# Design review: a minibinder for Ralstonia methyl-accepting chemotaxis protein III

The target is methyl-accepting chemotaxis protein III from Ralstonia, possibly a single domain of it.

Target sequence: MHEVRTSTGRVSEIVTEIAAASDEQTRGIEQVNVAVAEMGEVTQRNAVLVEEAAAAANSLEEQADLLRNKVSIFKLQ

Starting binder: SSSSSESEKAKKAKIIIARLARLVSEQIKLEEALLKSKSSKEQFKLAEEHKKANKEFQELLEELKKISS

In silico complex, binder last:
């Protein structure tokens, strides 16, 4: 009963043709600016993650130092 | 054993974080090169390299999370 999608292969062909035919249309200055903006958002997100990871690693190092000092004080008692 | 192990984890994490920071710097350079490029083929190649660097970033970030867990 159900007429399933008979255009699946057709969609694939259209996507291929769009990729091949759109070289002239993708060269606009605006498309470059949009692509750079999108890449810049990813890069800025990655930079924030690096800053947060560095802060966490420093905090972990400080906790290890504090634990080590507590053990030393306990031994002296 | 445990406090020394935590210090070793912090040192390993910092090594991975340095690699992550280098990937961010590479991505910035790729963005700058893309803005200077006049060829759509070069622009596509630079965008692909940026995407690859982001994939490597994600893989290293996952490795970092495993050290922290």

All structures here are models, and every effect on binding is a computed estimate that no experiment has tested.

## 1. I28F

The I28F candidate's predicted affinity probably stays level with the starting design, which remains the baseline. On binder helix 1, isoleucine and phenylalanine both rest against target T43, and the larger ring finds no additional partner.

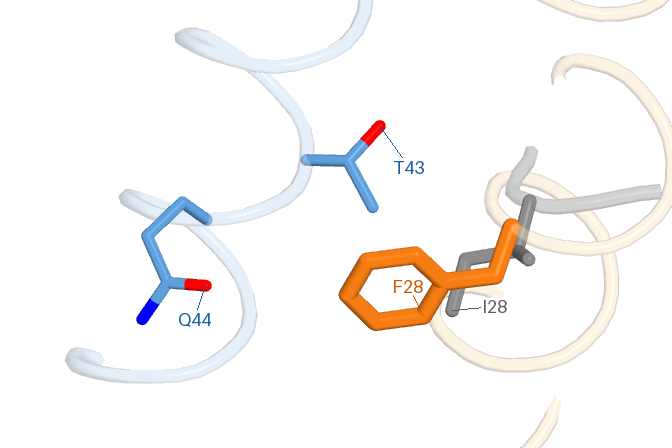
I28F beside target T43 and Q44, with the old side chain gray, the new one orange and target residues blue. Dashes in these pictures mark polar contacts in a single prediction; the discussion ignores those that don't recur across predictions.

## 2. L20F

L20F sharply lowers this binder's predicted affinity and is dropped. L20, on helix 1, only grazes target V50, and with phenylalanine the binder cannot be placed reliably. A light contact may not mean there is room for a ring.

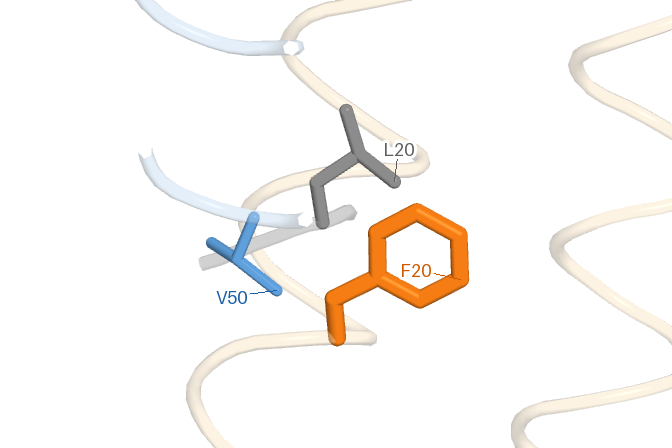
L20F beside target V50.

## 3. K14M

It would seem that K14M leaves modelled affinity lower, so lysine stays. K14, on helix 1, lies against target A57, hydrogen-bonds to N58 and forms a salt bridge with E61. Methionine keeps only the A57 contact, suggesting that nonpolar packing alone serves this site less well.

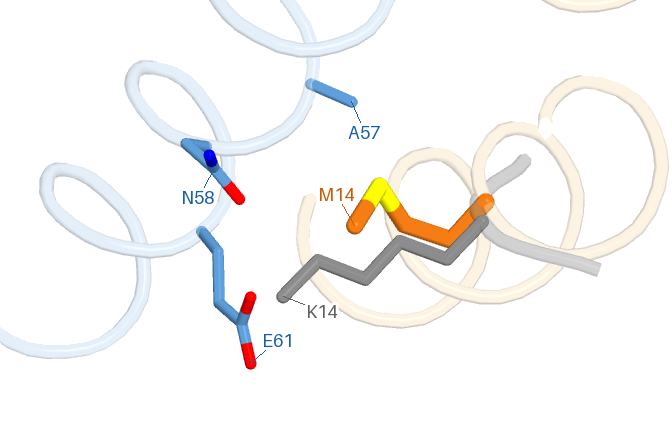
K14M with target A57, N58 and E61.

## 4. K14H

Relative to the baseline, K14H is predicted to be neutral for binding, and it is not adopted. Histidine gives up the salt bridge to target E61 but retains the A57 packing and N58 hydrogen bond. Set beside K14M, this suggests the salt bridge is dispensable while a polar contact remains.

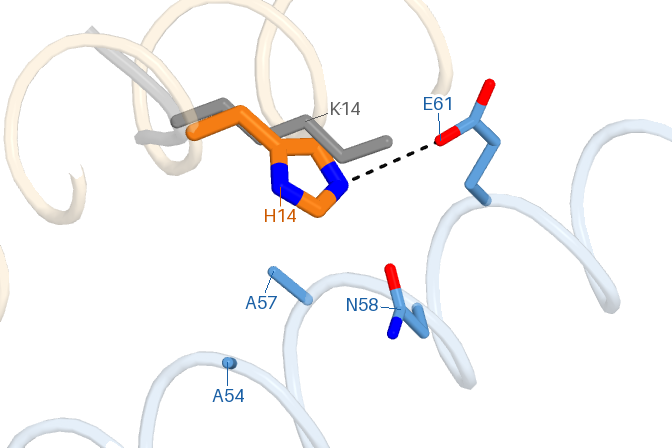
K14H with target A54, A57, N58 and E61.

## 5. Q27F/E31D

Candidate Q27F/E31D, modelled against the target, shows a large loss in affinity and is discarded. On baseline helix 1, Q27 touches target T43 and hydrogen-bonds to N46, while E31 touches target M39 and hydrogen-bonds to T43. The candidate has no dependable bound structure. Phenylalanine lacks glutamine's polar group and aspartate may be too short, so either mutation could be responsible.

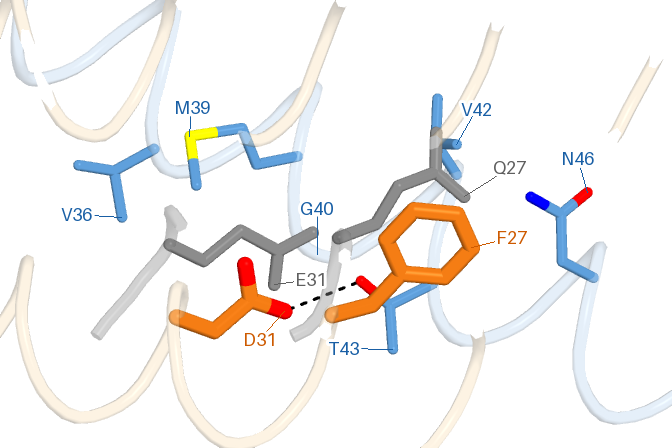
Q27F/E31D around target M39, T43 and N46.

## 6. A21L/V24F

The A21L/V24F candidate's predicted affinity probably sinks far below the baseline, which stands. On helix 1, A21 sits just within reach of target V50, and V24 lies against target N46 and A47. Enlarging both leaves the binding arrangement uncertain. Crowding between the helices is plausible, though it cannot be assigned to either mutation.

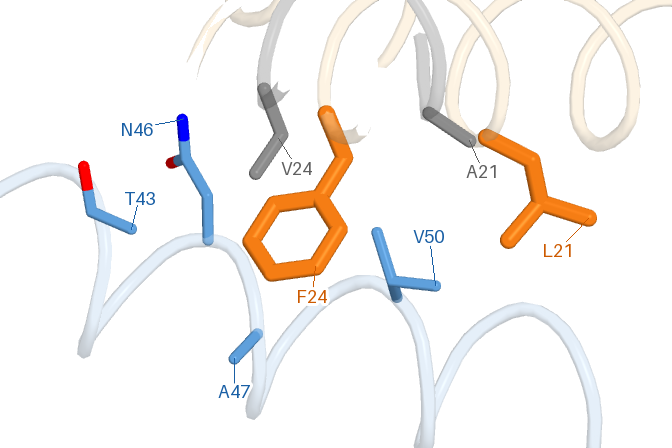
A21L/V24F with target T43, N46, A47 and V50.

## 7. E6V/L64F

E6V/L64F raises this binder's predicted affinity and becomes the baseline. On helix 1, E6 only skirts target L60 and A64, whereas valine settles against Q63, A64 and L67. On helix 2, binder L64 scarcely reaches target A53, whereas phenylalanine covers A53 and A56. Added nonpolar packing may explain the gain, but the mutations' shares cannot be separated.

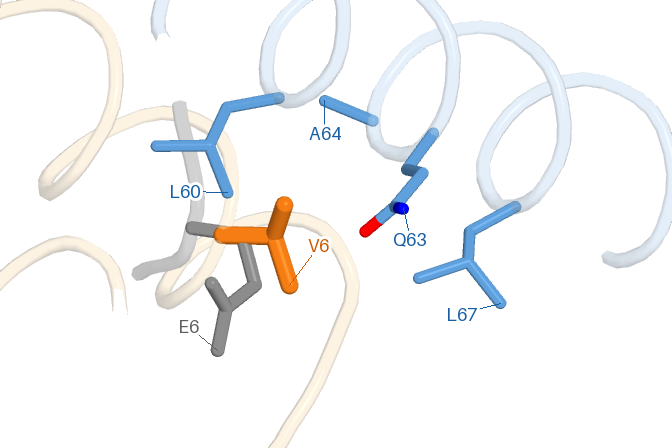
E6V with target L60, Q63, A64 and L67.

## 8. F57L

F57L seems to leave computed affinity where it was, and phenylalanine stays. F57, on helix 2, spans target N46, L49 and V50, while leucine reaches only N46. Binder H50 and N54 also lose target V42. New contacts from binder L20 to target V50 and from binder F64 to target A57 may compensate.

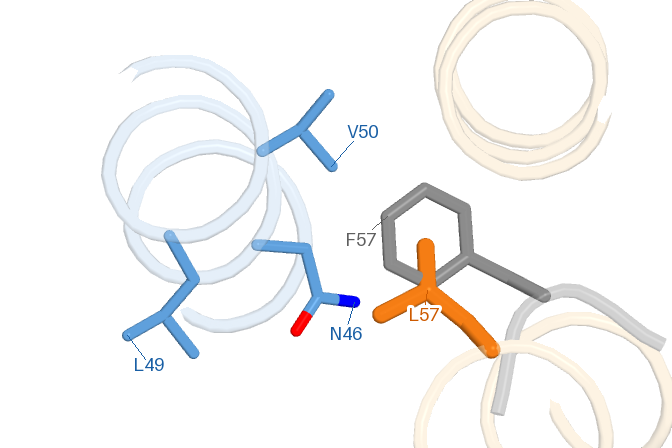
F57L with target N46, L49 and V50.

## 9. E31R

E31R is expected to be neutral for binding and is not kept. Arginine trades the hydrogen bond to target T43 for one to the V36 backbone, and lies along V36, M39 and G40. Binder H50 gains a hydrogen bond to the target M39 backbone, while binder L34 loses target V36. Position 31 apparently accepts either charge on a long polar side chain.

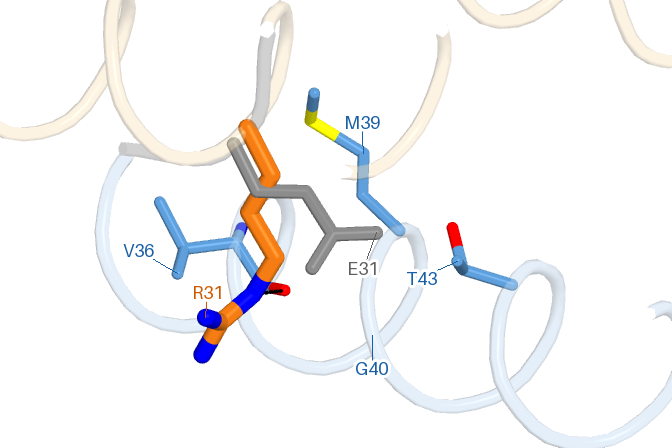
E31R with target V36, M39, G40 and T43.

## 10. H50W

Candidate H50W shows a computed gain in affinity and becomes the baseline. On helix 2, tryptophan keeps histidine's contacts with target M39 and V42 but lacks its hydrogen bond to T43. Binder Q27 also loses target T43, and binder N54 loses target V42. These losses do not explain the gain; perhaps the broader ring covers the hydrophobic patch more fully.

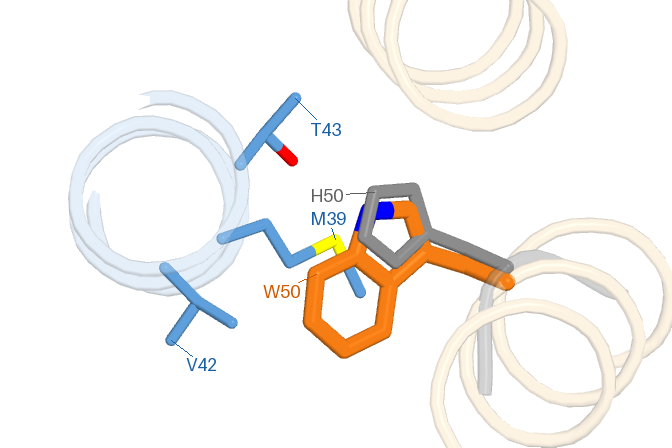
H50W with target M39, V42 and T43.

## 11. A10V/F64V

The A10V/F64V candidate's modelled affinity probably stays level with the baseline, and neither mutation is retained. On helix 1, V10 meets target L60 and E61 as alanine does, while binder V64 loses the ring's contacts with target A53 and A56. Binder F57 loses target L49, but binder K14 and Q27 pick up target A57 and T43, respectively. Opposing effects could be cancelling.

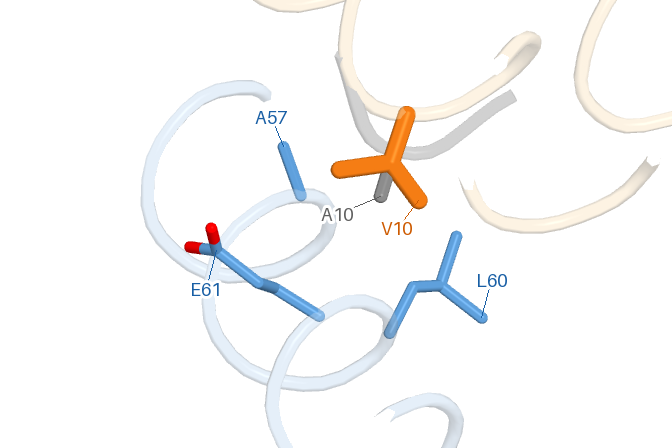
A10V with target A57, L60 and E61.

## 12. Q58F

Q58F keeps predicted affinity essentially unchanged, so the baseline holds. Q58, on helix 2, has no persistent contact with the target, while phenylalanine reaches target N46 and L49. The contacts do not explain why this extra packing brings no benefit.

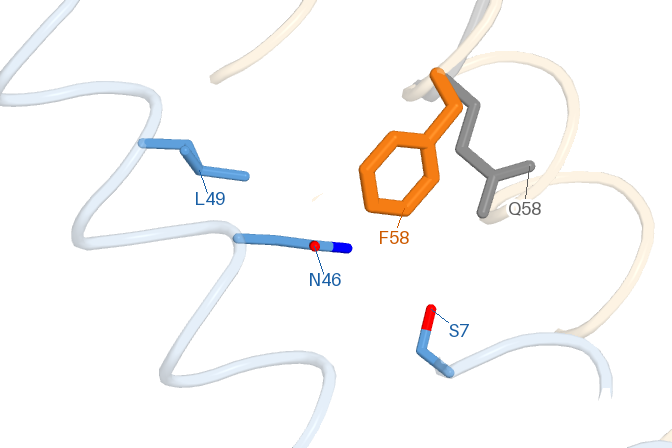
Q58F near target N46 and L49, with the old binder superimposed on the new pose.

## 13. V6P

It would seem that V6P leaves predicted affinity where it was, and valine stays. In this baseline V6 touches target L60, A64 and L67, whereas proline touches only A64. Binder S3 loses target L67, and binder Q27 regains target T43. Proline may be tolerated because it sits near the start of the helix, where it disrupts little backbone hydrogen bonding.

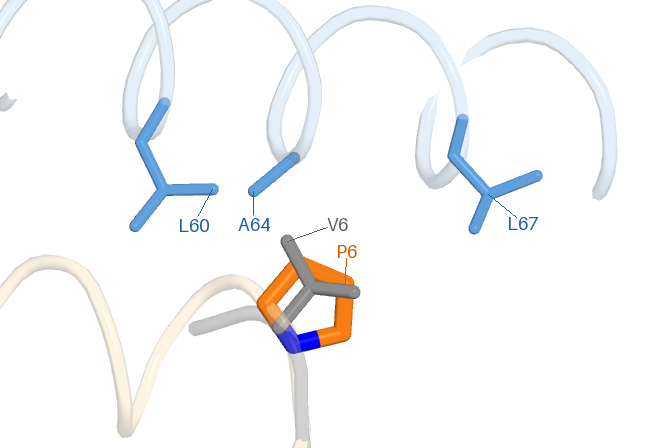
V6P with target L60, A64 and L67.

## 14. I17V

Relative to the baseline, I17V is predicted to benefit binding, and it is carried forward. On helix 1, valine preserves isoleucine's contacts with target A53 and A54, while binder A13 and F64 both gain contact with target A57. Trimming the side chain may let its neighbours settle closer to this alanine-rich surface.

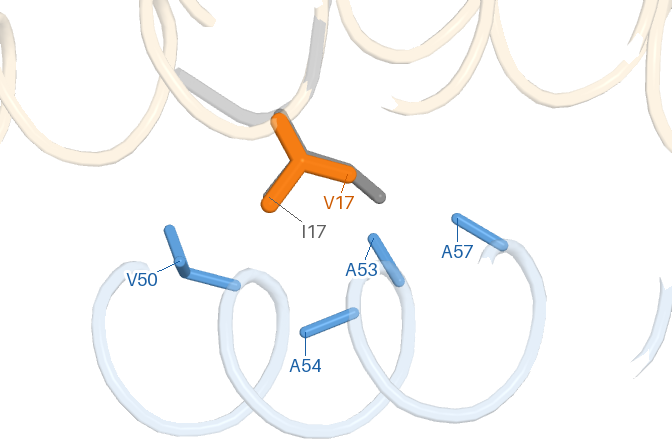
I17V with target V50, A53, A54 and A57.

## 15. S7E/A13M

Candidate S7E/A13M shows no appreciable change in computed affinity and is set aside. On helix 1, S7 only brushes target A64; glutamate forms a salt bridge with R68 but approaches the like-charged D65. Methionine extends binder position 13 from target A57 to A56 and L60 as well. Binder V6 and K9 gain target L60, while binder V6 and F64 lose target L67 and A57, respectively. The gains and costs may balance.

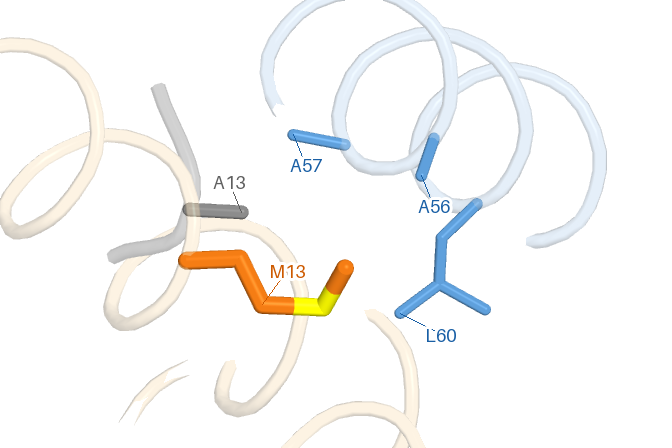
A13M, from S7E/A13M, with target A56, A57 and L60.

## 16. L61F

The L61F candidate's expected affinity probably matches the baseline, so leucine stays. On helix 2, the ring turns a marginal contact with target L49 into packing, but binder F64 loses target A57, possibly offsetting it.

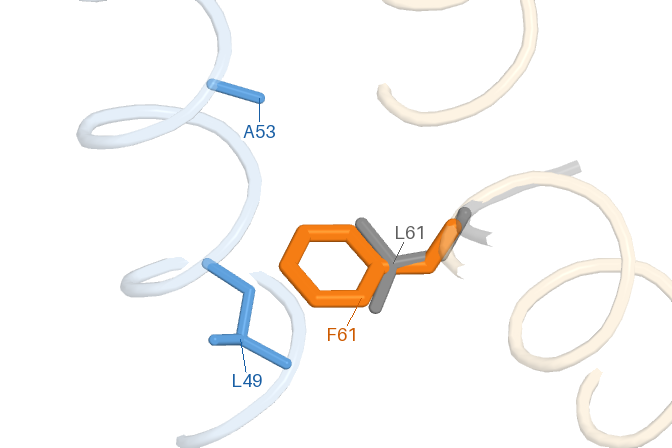
L61F with target L49 and A53.

## 17. A13M

A13M alone keeps modelled affinity about the same and is not adopted. Methionine again covers target A56, A57 and L60, with the same shifts at binder V6, K9 and F64 as in candidate 15. Binder K14 also loses its hydrogen bond to target N58. The similar outcomes suggest that S7E contributes little to the paired candidate.

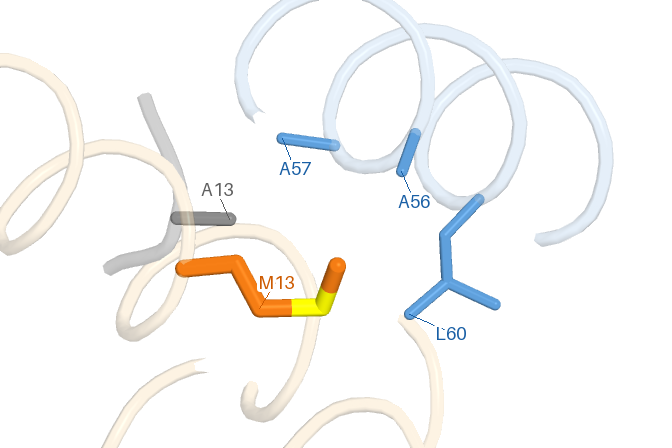
A13M with target A56, A57 and L60.

## 18. A10I

A10I appears to leave predicted affinity where it was, and alanine stays. Isoleucine meets the same target residues, L60 and E61, while binder S3 loses target L67 and binder V6 loses target A64 and L67. As with valine, extra bulk at position 10 finds no new partner.

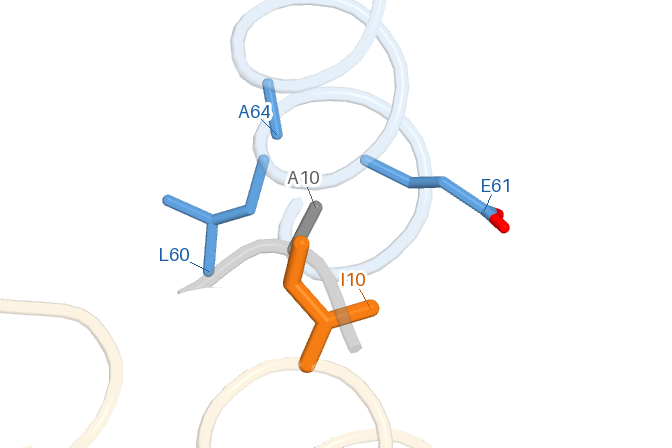
A10I with target L60, E61 and A64.

## Final design

The best design is E6V/I17V/H50W/L64F. It is predicted to bind far better than the starting binder, and its interface is modelled with confidence.

Final binder: SSSSSVSEKAKKAKIIVARLARLVSEQIKLEEALLKSKSSKEQFKLAEEWKKANKEFQELLEEFKKISS

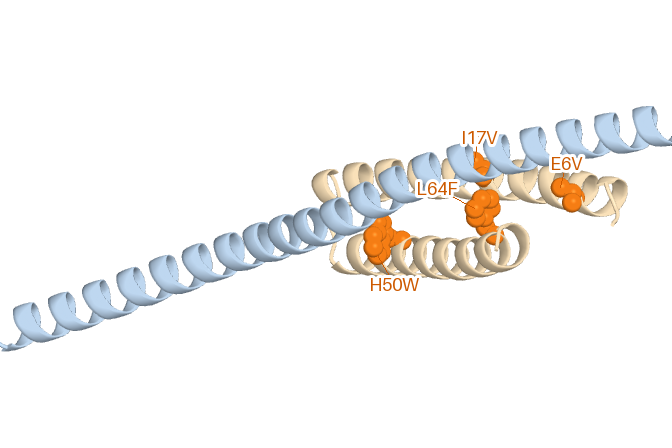
The final complex, with the target pale blue, the binder pale orange and side chains that differ from the start as orange spheres.

## What this target wants from a binder

The predictions favor close, largely nonpolar packing along the target's helical surface from V32 to L67. On binder helix 2, they favor tryptophan at 50 over target M39 and V42. Binder F57 covers target N46, L49 and V50, though leucine serves about as well. Binder V6 and F64 are favored as a pair, over target A64 and L67 and the alanines at 53, 56 and 57, respectively, although neither is shown to be essential.

On helix 1, the predictions favor compact side chains against the middle of the target: valine at 17, with A21 and V24 retained, and no advantage from enlarging A10 or A13. Position 14 does best with a polar side chain, lysine or histidine, facing target N58 and E61. The favored design also keeps hydrogen bonds from binder Q27 and N54 to target N46, a long polar residue at binder position 31, and binder L34 and L35 against target V36.

The predictions disfavor K14M and, far more strongly, L20F, A21L/V24F and Q27F/E31D. Each of those large losses involves a phenylalanine placed between binder positions 20 and 27, though only L20F isolates it. Elsewhere, extra contacts such as those from Q58F, L61F or A13M are not enough to raise predicted affinity.